# Fitting a nanobody to a zinc finger protein

Our target was a protein from Salinisphaera containing a DksA/TraR C4-type zinc finger, a motif in which four cysteines typically hold a zinc ion. The site lay across its cysteine-bearing loops and neighbouring helices.

The target sequence: MSNAAPSRESLEARLDELEAEARAYLDESRDADTAVELDQTRQGRLSRMDAMQAQAMSRAARNRANQTLQRVAATRKRLDSADFGYCLDCDEPIAPARLAHDPTTLRCLDCAAARE

The starting binder, a 126-residue nanobody: QVQLVESGGGLVQPGGSLRLSCVASGFPPGTFSLHVMGWFRQAPGKEREGLSRISRDGGSGTSYSDSVKGRFTISRDNAKNTVYLQMNSLKPEDTAVYYCARIKRTEDGELIVEYWGQGTQVTVSS

This is the structural model for those sequences.
């Protein structure tokens, strides 16, 4: 892929891909957040701690997938804006490769790094 | 706390010149150079108007409103966290309070002022 600006069609296709990946994850993990029933035995307590760690990791992953869906939806609305593809913080164009990889990105590399 | 403090205002005759300064503080170290900065003014009884904007370091440069283009020049010194407005060929209608501003965009693409300065009075009169 060259340094050329991504086409609207390629951006929409990438957004569709990101959305599908997030939805598939949420469908596949639907029951992972179910509350863990706990055993009071010593072995049950160790299994409970492992299960609680796995549940927390699954909850975090589901949260990230939901955030992806939210960003994709917002990006689809912005594609019609004349200001799409510009960094919110410094108002410079976001690098084409960065947009091609993740059309939902709002900030150039420098401004994103400055916020960390 | 980000703070923007303007200076350099005062009384000047028509045709004269003034240089305004705006010193920024409270930004994380080394980040001032990434900020879009601008100058605005508000004359008595009028709405605040944008005059000029300067991009981040290494960016697209400067822009000016038609009312000041050719007479005013915005510049910055990132080592001093300072933005300047050189005002030449001043006219009575330039009389206003002048404000430094940090500008950004909302997700909807609208330019907004994130931080305003305190303001400095410029009066152009005989």
């Amino acid at each position: 892929m060259s340094n050329a600006a991504p086409s609207r069609e390629s951006l929409e296709a990438r957004l569709d891909e990101l959305e599908a990946e997030a939805r598939a994850y949420l469908d596949e993990s639907r029951d992972a957040d179910t509350a863990v029933e706990l055993d009071q035995t010593r072995q049950g307590r160790l299994s409970r701690m492992d299960a609680m760690q796995a549940q927390a990791m699954s909850r975090a992953a589901r949260n990230r997938a939901n955030q992806t869906l939210q960003r994709v939806a917002a990006t689809r609305k912005r594609l019609d804006s004349a200001d799409f593809g510009y960094c919110l913080d410094c108002d410079e164009p976001i690098a084409p490769a960065r947009l091609a990889h993740d059309p939902t990105t709002l900030r150039c590399l420098d401004c994103a790094a400055a916020r960390e | 706390q980000v703070q923007l403090v303007e200076s350099g205002g005062g009384l000047v005759q028509p045709g004269g010149s003034l240089r305004l300064s705006c010193v920024a503080s409270g930004f994380p170290p080394g980040t001032f150079s990434l900020h879009v900065m601008g100058w605005f003014r508000q004359a008595p009884g009028k709405e605040r108007e944008g005059l000029s904007r300067i991009s981040r370091d290494g960016g697209s440069g400067t822009s000016y409103s038609d009312s000041v283009k050719g007479r005013f020049t915005i510049s910055r010194d990132n080592a001093k966290n300072t933005v300047y407005l050189q005002m030449n060929s001043l006219k009575p209608e330039d009389t206003a309070v002048y404000y430094c501003a940090r500008i950004k965009r909302t997700e909807d693409g609208e330019l907004i002022v994130e931080y305003w300065g305190q303001g400095t009075q410029v009066t152009v009169s005989s």

Every structure and verdict on binding here was computed from a model, not measured. Numbering runs sequentially along each chain, without an antibody scheme, and residues belong to the nanobody unless I assign them to the target.

At the start, CDR1 touched target C90, D110 and C111, while CDR2 met target C90, D91, E92 and D110. CDR3 reached target D83, L88, D89, D91 and L106. I'll compare each variant with its parent sequence, meaning the best design up to that point.

## CDR2 and the acidic residues

For predicted binding to the target, R53W with D108N was harmful. R53 had formed a salt bridge with target D91, whereas tryptophan found no lasting partner. Position 108 in CDR3 made no consistent contact before or after, so the lost charge pair was the likelier cause. The starting sequence stayed as parent.

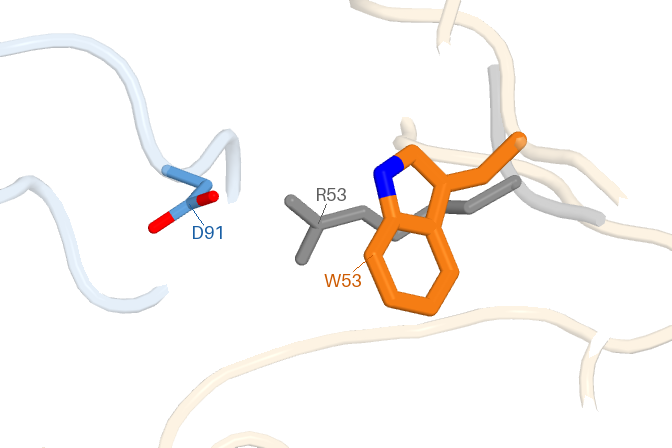
R53W beside target D91, with the old side chain gray, the new one orange and target residues blue. Throughout, dashed lines are the polar contacts of just the one model drawn; the description keeps to bonds found in a majority of the models.

After V36A, R56N and E107F, the computed affinity was far lower. V36 had rested on target C90, and E107 on target L106, while R56 had lain against target C90 and E92 and paired with target D110. The variant could not be placed reliably. Short, neutral asparagine cannot replace an arginine's salt bridge, although any of the substitutions might have contributed.

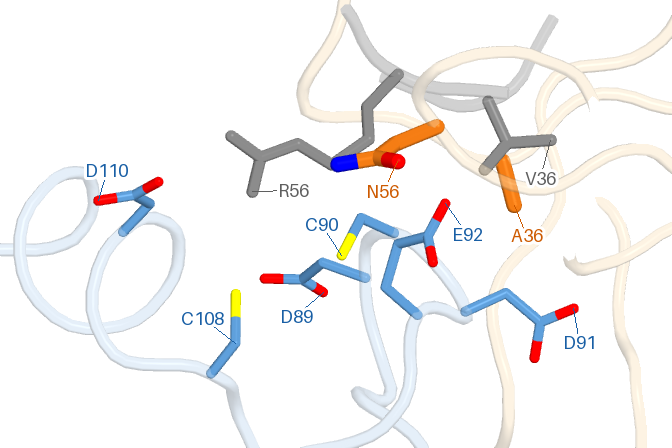
R56N and V36A near target C90, E92 and D110.

The R56E, S60F, G109H variant, set against the parent sequence, was predicted to be a much weaker binder, and its position was uncertain. Glutamate reversed the charge that had paired with target D110, probably inviting repulsion. Phenylalanine removed the hydroxyl of S60, a hydrogen-bond partner of target E92. G109 had only grazed target D83.

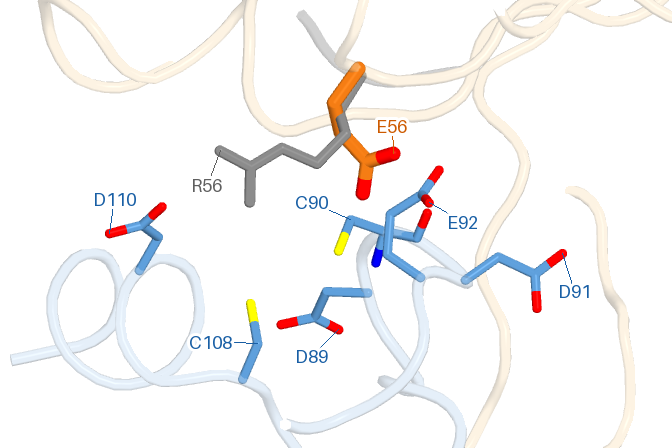
R56E laid onto the parent's pose, near target C90, E92 and D110.

## CDR1 and its neighbouring loops

Modelled binding strength for the L34F, R53H, G59A variant seemed far lower than for the parent sequence. L34 had nestled against target D110 and C111, and G59 had brushed target E92. No dependable arrangement emerged, so I can only suggest that phenylalanine fitted poorly, or that mostly neutral histidine could not sustain the bridge to target D91.

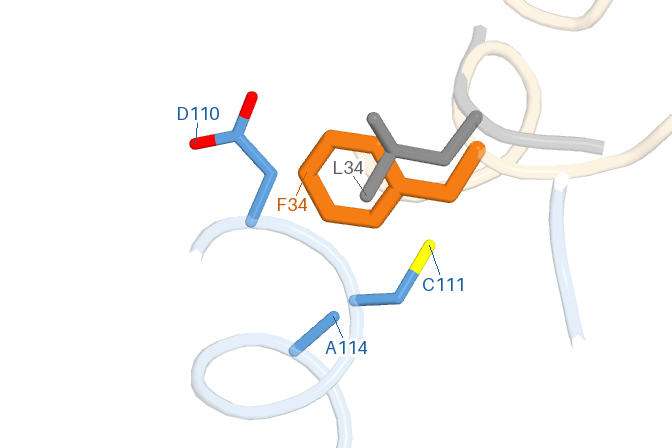
L34F overlaid on the parent's pose, beside target D110, C111 and A114.

Predicted affinity for the L34R, G59N, S60L variant went down sharply. You might expect arginine to suit target D110, but the model found no convincing fit. Losing leucine's nonpolar contact with target C111, or serine's hydrogen bonding to target E92, may have outweighed any attraction.

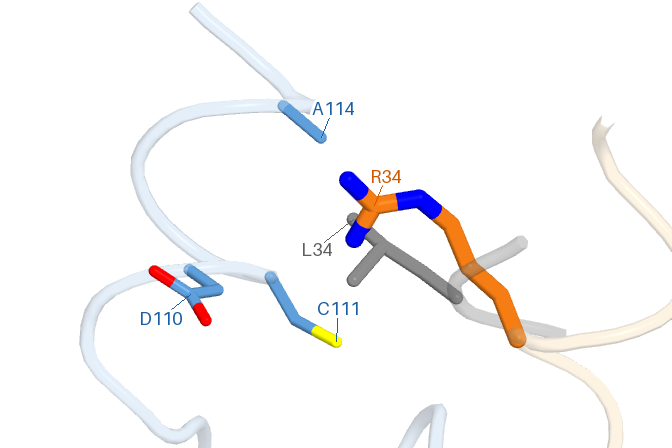
L34R beside target D110, C111 and A114.

For modelled binding, the combination of V36Y, S60Y and E107Y was very harmful. The original residues had met target C90, E92 and L106, respectively. Bulky rings may have crowded these spots, although the complex was too uncertain to show it. The starting sequence was still the parent.

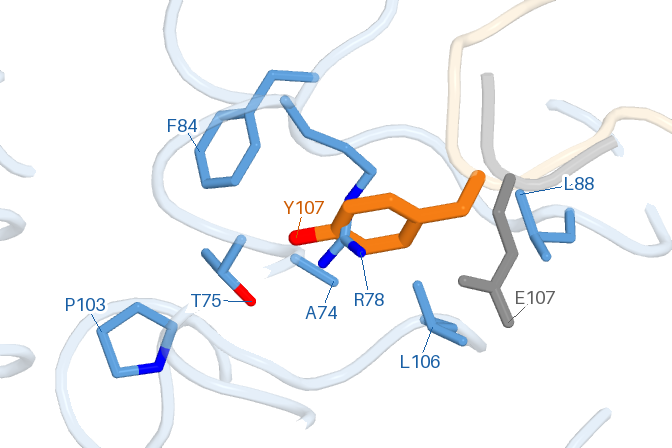
E107Y laid onto the parent's pose, near target F84, L88 and L106.

After S33R and S55L, the predicted affinity was higher. S33 had lacked a steady partner, while arginine just reached target D110. S55 had skimmed target E92, and leucine extended that light touch to target C90 and D91. Meanwhile, S60 lost its hydrogen bonds to target E92, so those were apparently dispensable here. Charge attraction or added surface cover might explain the gain, and both substitutions were carried forward.

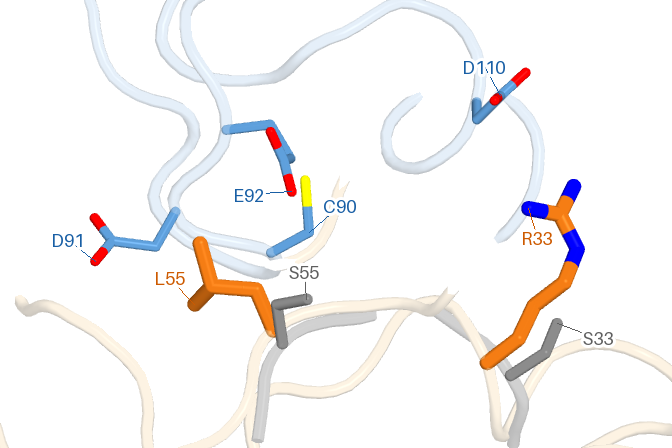
S55L and S33R with target C90, D91, E92 and D110.

## The margins of the interface

The G59A, T106Y, G109K variant, set against this new parent sequence, was a far weaker predicted binder. G59 had made no lasting contact, while T106 and G109 had only brushed target L88 and D83, respectively. Such faint contacts explained little, and the variant had no trustworthy placement. Added bulk or lost glycine flexibility could have disturbed the loops.

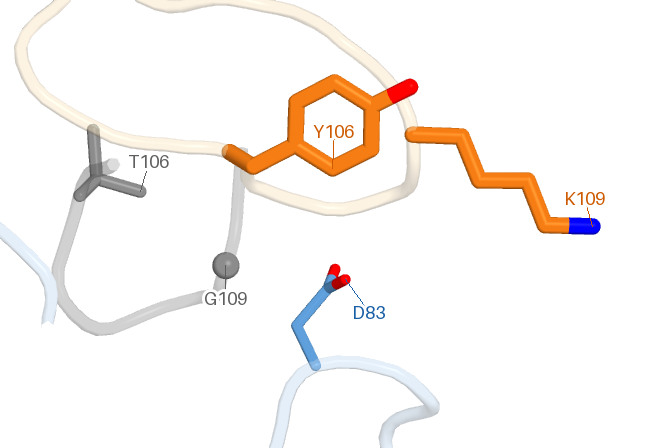
T106Y and G109K overlaid on the parent's pose, with target D83.

Computed binding strength for the L55T, T106D variant seemed about level with the parent sequence, which was retained. Threonine at 55 kept only the light contact with target E92, and aspartate grazed target L88 as T106 had. Leucine's extra reach at 55 therefore appeared not to be essential.

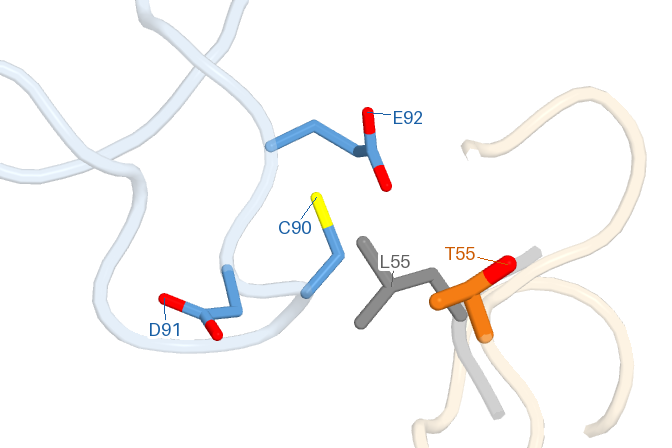
L55T beside target C90, D91 and E92.

Predicted affinity for the R33W, R56Y, T106N variant fell steeply, and its orientation was unresolved. Both arginines near target D110 had become neutral aromatics, while position 106 had offered only a light touch on target L88. I suspect the loss of R56's salt bridge most, though that substitution was never tested alone.

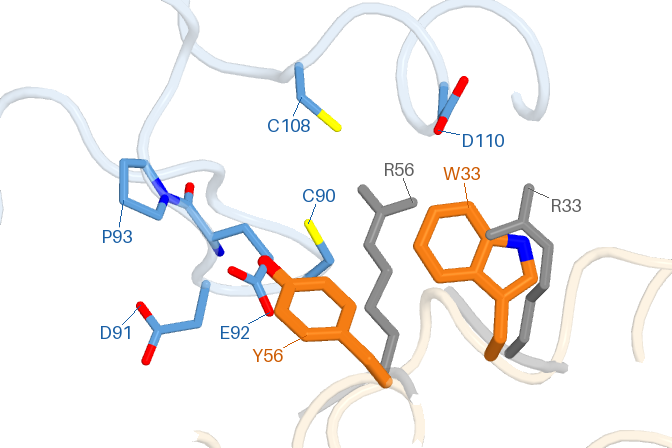
R56Y and R33W laid onto the parent's pose, near target C90, E92 and D110.

## CDR3 and CDR2 along the target's loops

For predicted binding, G58S, G61T and G109L together were highly beneficial. Positions 58 and 61 made no steady target contact before or after. At 109, however, glycine's glancing touch on target D83 gave way to leucine packed against target R78 and D83. Even charged residues have hydrocarbon portions on which a leucine can rest. That was the most visible explanation, although replacing the CDR2 glycines might also have steadied their loop. All three substitutions entered the parent sequence.

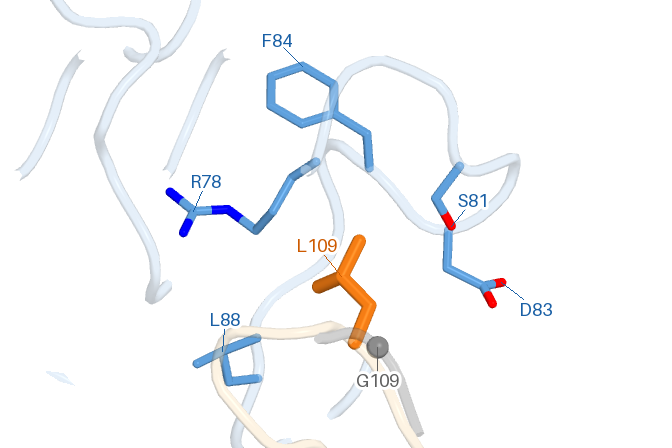
G109L among target R78, S81, D83, F84 and L88.

After T61I, K104R and T106D, the expected affinity was about the same, and the parent sequence stood. Like lysine, arginine at 104 formed a salt bridge with target D89 while sitting near the positive target residues R107 and R115. Position 61 still lacked a partner, and 106 still skimmed target L88. Preserving the charge seemed to preserve the balance of attraction and repulsion.

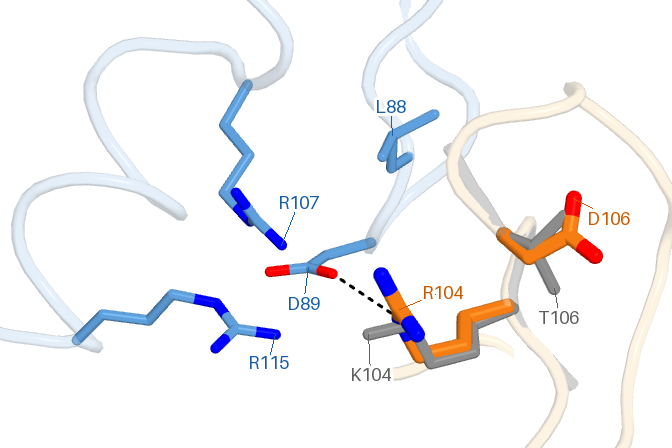
K104R and T106D with target L88, D89, R107 and R115.

The P29S, L55S, T106G variant, set against the parent sequence, was modelled as a much weaker binder. Yet serine at 55 pressed against target D91 and E92 and hydrogen-bonded to the latter. V36 and R53 gained packing on target D91, and R53 also bridged to target D83. In exchange, L34 lost target D110 and C111, and R56 lost its packing on target E92. Position 29 remained without a steady contact, and 106 still brushed target L88. Perhaps the nanobody shifted and gave up more than it gained, which is why we look beyond a new hydrogen bond to the whole interface.

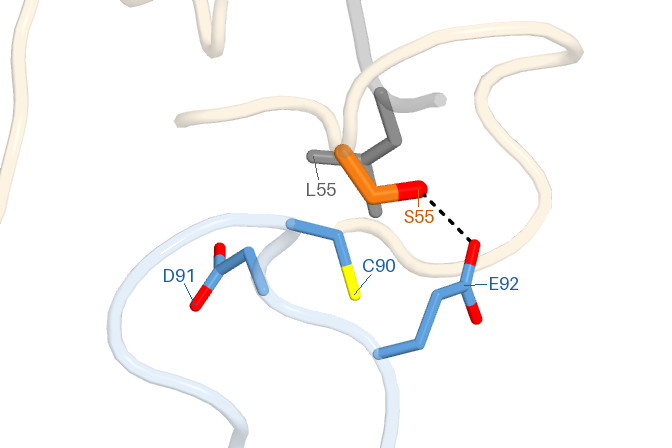
L55S beside target C90, D91 and E92.

Predicted binding strength for the R53Y, R105E, L109G variant seemed far below the parent's, with no reliable binding geometry. R105 had formed salt bridges with target D83 and D91, packed against target D83 and L88, and shared a backbone hydrogen bond with target L88. Glutamate would probably repel those acids. The other substitutions removed R53's charge near target D91 and leucine's bulk near target R78, so the blame could not be divided.

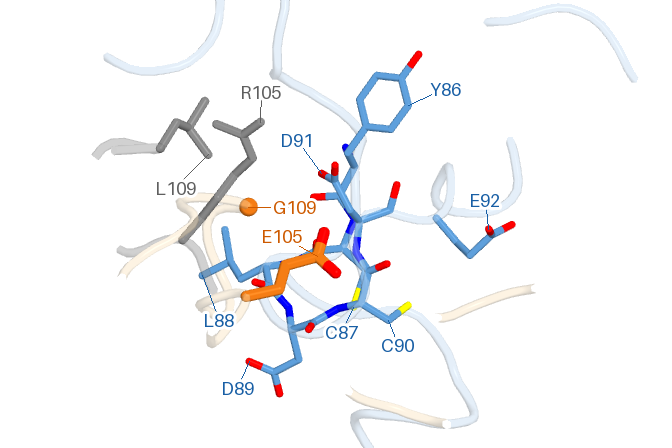
R105E and L109G overlaid on the parent's pose, near target L88, D89 and D91.

Computed affinity for the R53K, T106F, L109R variant dropped heavily, and again no clear placement emerged. Lysine kept the charge at 53 but may have missed arginine's geometry against target D91. Arginine at 109 could have been repelled by target R78, and phenylalanine might have crowded target L88. None of these substitutions was kept.

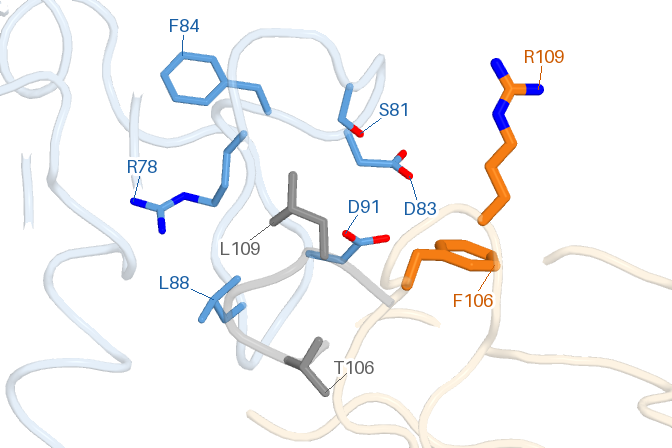
L109R and T106F laid onto the parent's pose, near target R78, D83 and L88.

## The interface as a whole

The best design carried S33R, S55L, G58S, G61T and G109L. It was predicted to bind far better than the start, with a confidently modelled interface.

Its sequence: QVQLVESGGGLVQPGGSLRLSCVASGFPPGTFRLHVMGWFRQAPGKEREGLSRILRDSGSTTSYSDSVKGRFTISRDNAKNTVYLQMNSLKPEDTAVYYCARIKRTEDLELIVEYWGQGTQVTVSS

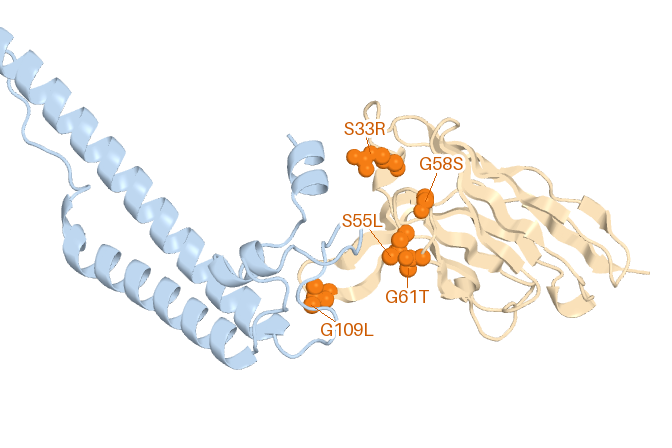
The final complex, with the target pale blue, the binder pale orange and side chains that differ from the start as orange spheres.

So what did this target want? The predictions favored positive side chains facing its acids: R53 at target D91, R56 at target D110, R105 at target D83 and D91, and lysine or arginine at 104 beside target D89. R102 and R105 also hydrogen-bonded to the target's backbone. Around these sat nonpolar packing, with L34 on target D110 and C111, V36 on target C90, and L109 on target R78 and D83, while E107 rested on target L106.

At the margins, the favored designs had arginine at 33, leucine or threonine at 55, threonine or aspartate at 106, and, in the best case, no glycine at 58 or 61. Because substitutions always came in groups, each preference remains an inference. Taken together, the predictions argued against replacing the bridging arginines, adding bulky aromatics around the site, or putting a positive charge at 34 or 109. They favored keeping the charge pairs intact and adding aliphatic packing beside them.